Biochemist: How does a nanobody grip a patch of the bacterial toxin MazF5 where greasy side chains lie between acidic loops? It has to cover the former without leaving buried charges unpaired.

The target sequence is: MNRGEVRWYSFKPPDKRRPVLILTRNSAISFLNDVTIAPVTSNIRDIPSEIVIGPEDGMPYHCAVNFDHIQTVSKDRLGELIATLSDDKMAEAGVAICFALGVEI

The starting nanobody is: EVQLVESGGRLVRTGGSLRLSCAASGRISIIKIVGWFRQAPGKEREVVAAIKWKRGGAWHADFVKGRFTISRDNAKNTVYLQMNSLKPEDTAVYYCAAWTGIPGEDGGQYWGQGTQVTVSS

Co-folded model of the target and the binder:
Amino acid sequence: MNRGEVRWYSFKPPDKRRPVLILTRNSAISFLNDVTIAPVTSNIRDIPSEIVIGPEDGMPYHCAVNFDHIQTVSKDRLGELIATLSDDKMAEAGVAICFALGVEI
Amino acid sequence: EVQLVESGGRLVRTGGSLRLSCAASGRISIIKIVGWFRQAPGKEREVVAAIKWKRGGAWHADFVKGRFTISRDNAKNTVYLQMNSLKPEDTAVYYCAAWTGIPGEDGGQYWGQGTQVTVSS
């Protein structure tokens, strides 16, 4: 598994599974038990703390990655690969993350 | 490299309106988001509003919702902040900033020099 992959994620019952984008850097993923993710939602607001992804990115539908809800989750709850976002899309994600977290570089 | 120039700041009365402009030049094709920040004397800089450069999706801080509106004009490479119902608490230096996601001397973030807005009682 790598940063930039969109995978199914199983929330604890009664919550249902949803797609999530993996954010943890590749150099750390093999060493950690957990990874940092952002959830994917079908409710597209297209605000600066989101990125919009769709069939052009390998997703089955248009949706948004919501960086206002970044979480750390167990790798054990990550499932099948849905898509791998391009470097350009991940650069867009990086900007949205900095905005969402109030990071000024 | 991206350059940002703010304009339009001036003295206005409480309840008045003002429109700030942020003109972008240089490698504007790499801009992803433009935002307005403000800093009053003795306070931390705070984000006011932001807009996606290409798609136009906008976000406004709760303390300005209904009063301020961010917008952009693609033909002029300019982002605006329309400020209505101004209060003395809105007195600050207003900055625009651009996020590019490409590291540079400013870490992928570019700032204007600011424009002063003063709201009198």

Structural biologist: The structures and binding effects here are all computed, not measured. Numbering runs sequentially along each chain, with no antibody scheme. Initially, binder K32, I33, A50, W59 and W99 cover the hydrophobic patch of target P48, V95 and F99. Binder K52 forms a salt bridge with target D46, and binder R45 forms another with target E104.

Biochemist: What happens to affinity in the first round, with R55S?

Structural biologist: Predicted affinity rises. In CDR2, the arginine rests against target D46 without a salt bridge, whereas serine hydrogen-bonds to it. A short hydroxyl side chain may meet this acid at less cost than a long, flexible one. R55S joins the running best.

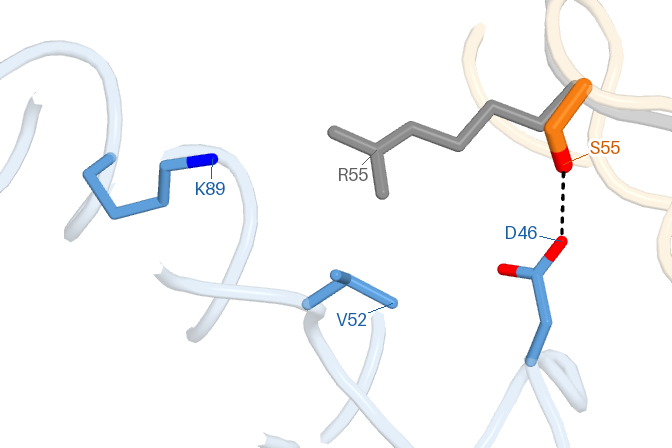
R55S near target D46, V52 and K89, with the old side chain gray, the new one orange and target residues blue. Each close-up shows one of several predicted models, with close polar atoms joined by dashes; the discussion ignores those that don't recur across predictions.

Biochemist: Does G57D reduce affinity?

Structural biologist: Yes, predicted affinity drops sharply. This CDR2 glycine only grazes target D46 and P48, and with aspartate no reliable bound arrangement emerges. The position may lack room or need glycine's backbone flexibility, so G57 stays.

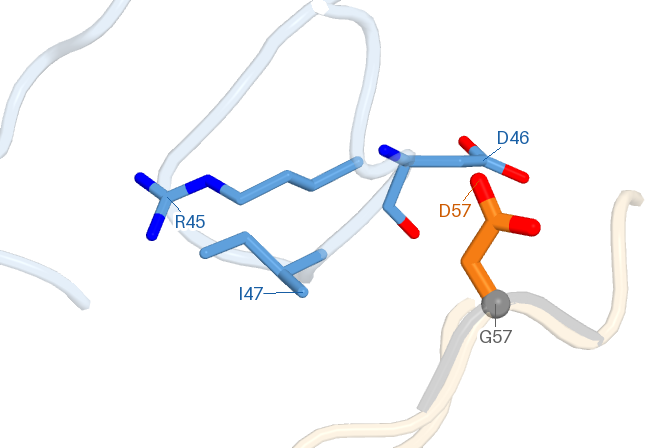
G57D laid onto the earlier pose, near target R45, D46 and I47.

Biochemist: I only have budget for variants that improve binding. Does G57K qualify?

Structural biologist: It doesn't; modelled binding falls steeply. Glycine's light contact with target D46 and P48 again gives way to an uncertain complex. Since opposite charges both fare badly, size or backbone shape seems the likelier cause.

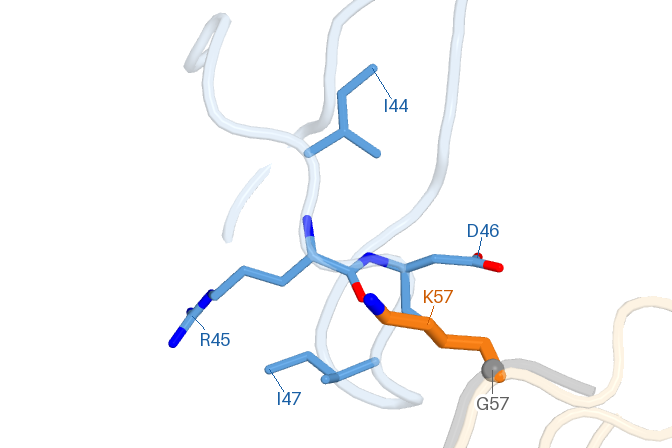
G57K laid onto the earlier pose, near target I44, R45, D46 and I47.

Biochemist: Does the G57Q variant lose affinity?

Structural biologist: Yes, a large loss is predicted. Even neutral glutamine leaves the binder without a dependable placement, which supports the idea that this spot beside the target's D46 loop has little space.

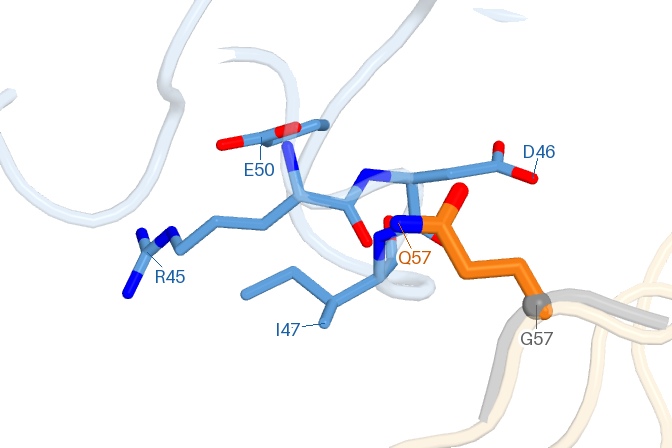
G57Q laid onto the earlier pose, near target R45, D46, I47 and E50.

Biochemist: What happens when K52Y is introduced?

Structural biologist: Computed affinity falls a long way. This CDR2 lysine lies against target D46 and P48, pairs with the D46 charge and hydrogen-bonds to the E50 backbone. Tyrosine yields no trustworthy complex, probably because a neutral ring cannot reproduce those polar interactions. K52 stays.

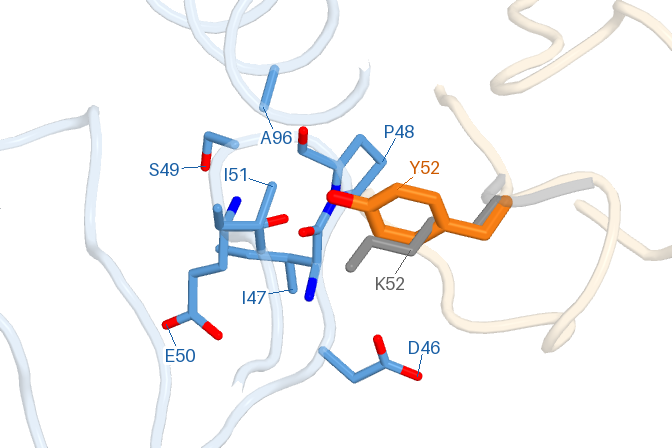
K52Y laid onto the earlier pose, with target residues including D46, P48 and E50.

Biochemist: Does I51F reduce affinity?

Structural biologist: No, predicted affinity seems steady. Either residue at this CDR2 position only brushes target P48, so the ring apparently has little to engage. Binder K52 gains contact with target I47, without evident benefit, and the running best keeps I51.

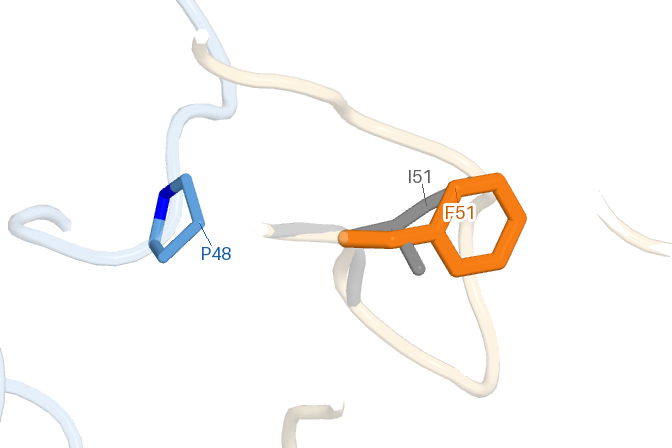
I51F near target P48.

Biochemist: Does T100D qualify as an improvement?

Structural biologist: It doesn't; expected binding goes far down. This CDR3 threonine skims target V95, and the aspartate variant cannot be placed with confidence. A charge beside a hydrophobic surface may be costly, though so slight a contact doesn't establish the cause. T100 stays.

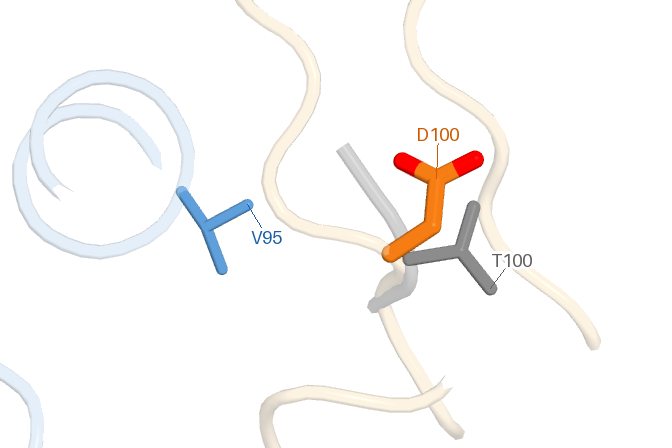
T100D laid onto the earlier pose, near target V95.

Biochemist: Does the Q109Y variant lose affinity?

Structural biologist: Yes, the prediction is weaker binding. In CDR3, glutamine lies against target E104, while tyrosine reaches both E104 and I105. The added contact doesn't explain the loss, but it shows that touching more target need not help. Q109 stays.

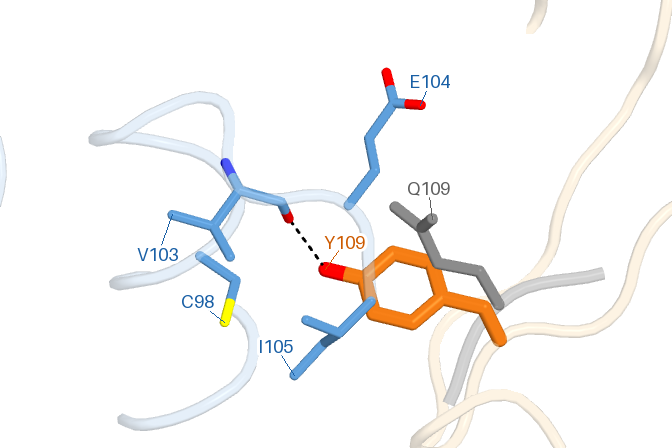
Q109Y near target C98, V103, E104 and I105.

Biochemist: What does G108K do to affinity?

Structural biologist: Predicted affinity rises greatly. Neither residue at this CDR3 position makes a lasting target contact, but binder P103 now settles against D87, D88 and A91 on a target helix. Replacing glycine may reshape the loop, and a positive charge may suit the acidic surroundings; both are inferences. G108K joins R55S in the running best.

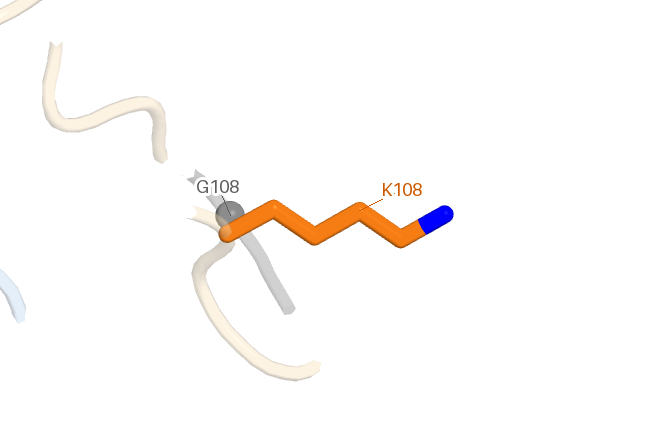
G108K, with no target residue close enough to be drawn.

Biochemist: Does G107P reduce affinity?

Structural biologist: No, modelled affinity increases. Glycine hardly reaches target I105, whereas proline nestles against G94, V95 and C98 on the target helix. Its nonpolar ring plausibly suits that surface and stiffens CDR3, outweighing a lost hydrogen bond from binder Q109 to the target V103 backbone. This mutation is carried forward too.

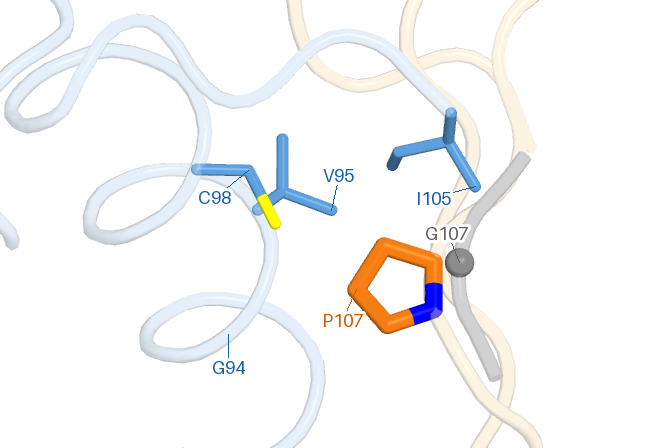
G107P near target G94, V95, C98 and I105.

Biochemist: Would P103S earn a place in my budget?

Structural biologist: It wouldn't; computed binding is flat. In CDR3, proline touches target D87, D88 and A91, while serine keeps only D87, and binder P107 loses contact with target G94. Those contacts seem dispensable, which cautions against crediting the G108K gain to P103 packing alone. P103 stays.

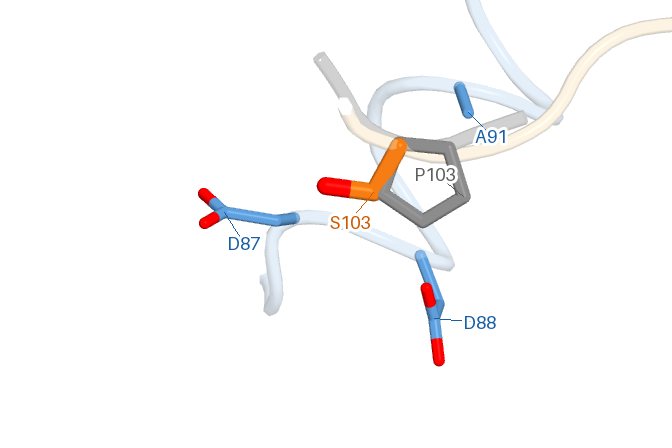
P103S near target D87, D88 and A91.

Biochemist: Does the A50V variant lose affinity?

Structural biologist: Yes, the predicted loss is large. Both side chains sit against target P48 and F99, but binder W59 loses target I47. Binder K32 gains a salt bridge to target D88, and binder K52 a hydrogen bond to the target I47 backbone. I infer that branched valine disturbs a snug CDR2 fit by more than those bonds repay. A50 stays.

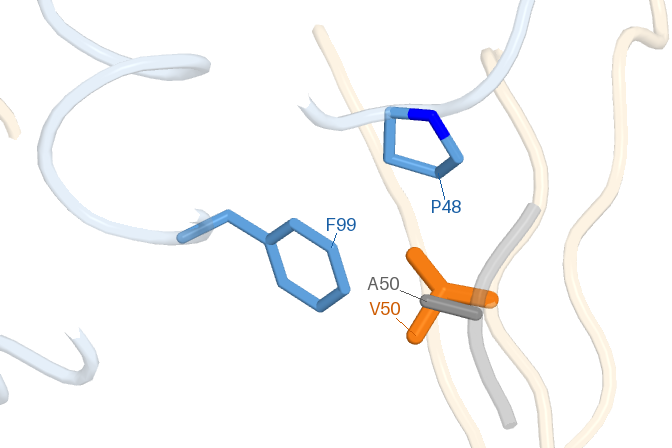
A50V near target P48 and F99.

Biochemist: What happens with I28T?

Structural biologist: Expected affinity holds steady. Neither residue at this CDR1 position has a persistent target contact, so the change in polarity probably matters little to the interface. The running best keeps I28.

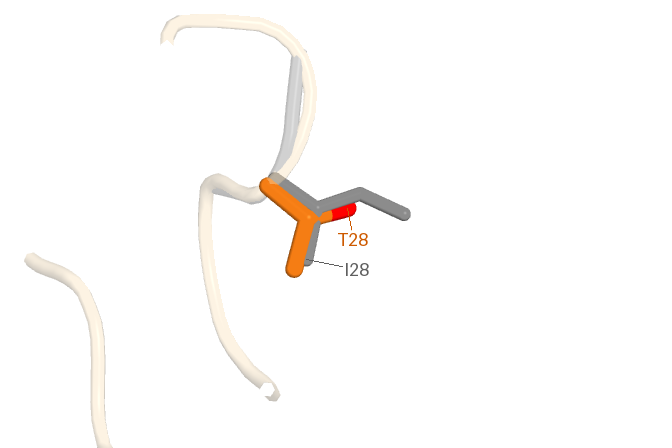
I28T, with no target residue close enough to be drawn.

Biochemist: Does Q109I reduce affinity?

Structural biologist: No, it seems steady in the predictions. In the running best, glutamine touches target I105 and hydrogen-bonds to its backbone; isoleucine leans on target E104 instead. That hydrogen bond appears replaceable, but with no clear gain, Q109 stays.

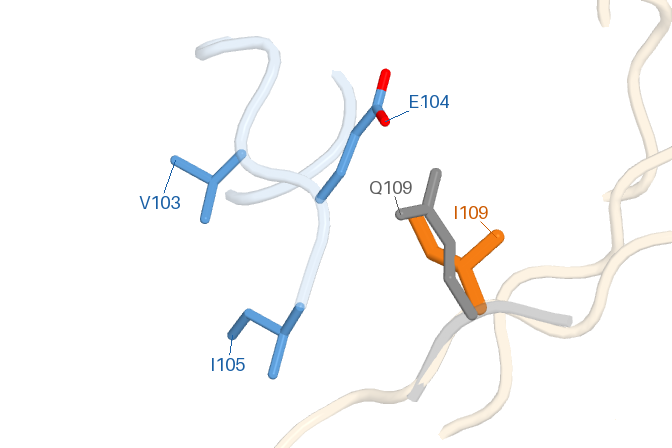
Q109I near target V103, E104 and I105.

Biochemist: Does K52M qualify for my budget?

Structural biologist: It doesn't; predicted binding drops heavily. Methionine preserves lysine's contacts with target I47 and P48, but loses D46, salt bridge included, and the hydrogen bond to the E50 backbone. The side chains are similar in size, so the charged tip is probably what matters.

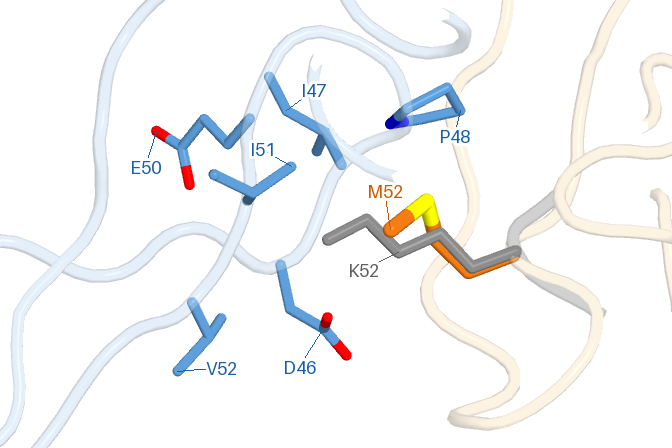
K52M with target residues including D46, I47, P48 and E50.

Biochemist: Does K52Y lose affinity now that the running best includes G108K+G107P?

Structural biologist: Yes, computed affinity is again far lower. Lysine's links to target D46 and E50 give way to a complex with no reliable geometry. The altered CDR3 apparently cannot compensate, and K52 stays.

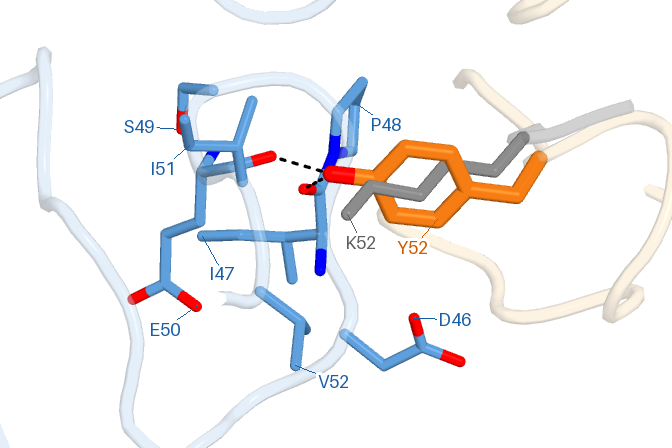
K52Y laid onto the earlier pose, with target residues including D46, I47, P48 and E50.

Biochemist: What happens to affinity with G57R?

Structural biologist: It is predicted to fall sharply. Where glycine grazes target D46 and P48, arginine presses on D46 and hydrogen-bonds to the backbone of target R45. However, binder A50 loses target P48, and binder W59 loses target I47. The added bulk may pry CDR2 away, consistent with the other mutations here. G57 stays.

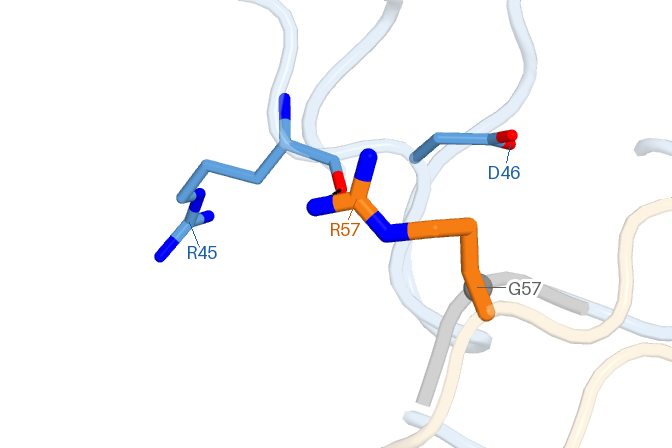
G57R near target R45 and D46.

Biochemist: Which design ranks best overall?

Structural biologist: The one with R55S+G107P+G108K. It is predicted to bind far better than the start, and its interface is modelled with confidence.

Its sequence is: EVQLVESGGRLVRTGGSLRLSCAASGRISIIKIVGWFRQAPGKEREVVAAIKWKSGGAWHADFVKGRFTISRDNAKNTVYLQMNSLKPEDTAVYYCAAWTGIPGEDPKQYWGQGTQVTVSS

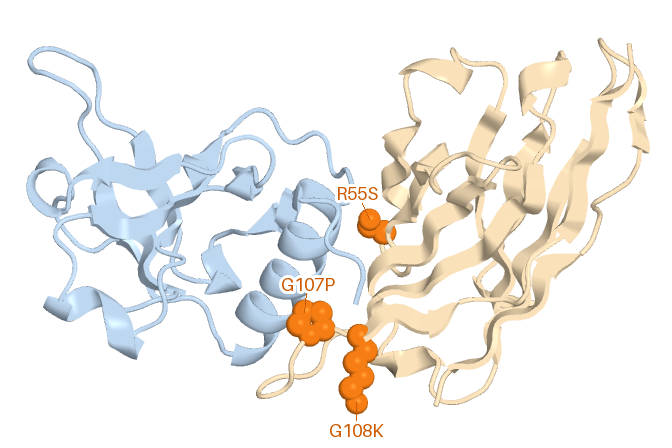
The whole final complex, with the target pale blue, the binder pale orange and the side chains of R55S+G107P+G108K as orange spheres.

Biochemist: So what does this target want from a binder?

Structural biologist: The predictions favor a nonpolar cover over target P48, V95 and F99, supplied by binder I33, W59, W99 and a small A50, with K32 also against V95. Beside it, they favor lysine at binder 52 to engage target D46 and the E50 backbone, and serine at 55 to hydrogen-bond to D46. Binder R45, in the framework, pairs with target E104. The roles of binder K32, I33, R45, W59 and W99 rest on modelled contacts alone, since no round varies them.

In CDR3, they favor proline at 107 against the target helix and lysine at 108, which seems to act indirectly. The binder mutations I28T, I51F, P103S and Q109I make little predicted difference. The predictions argue against removing the charge at binder 52, placing aspartate at 100 or tyrosine at 109, and adding bulk at A50 or G57, where the close fit seems to depend on staying small.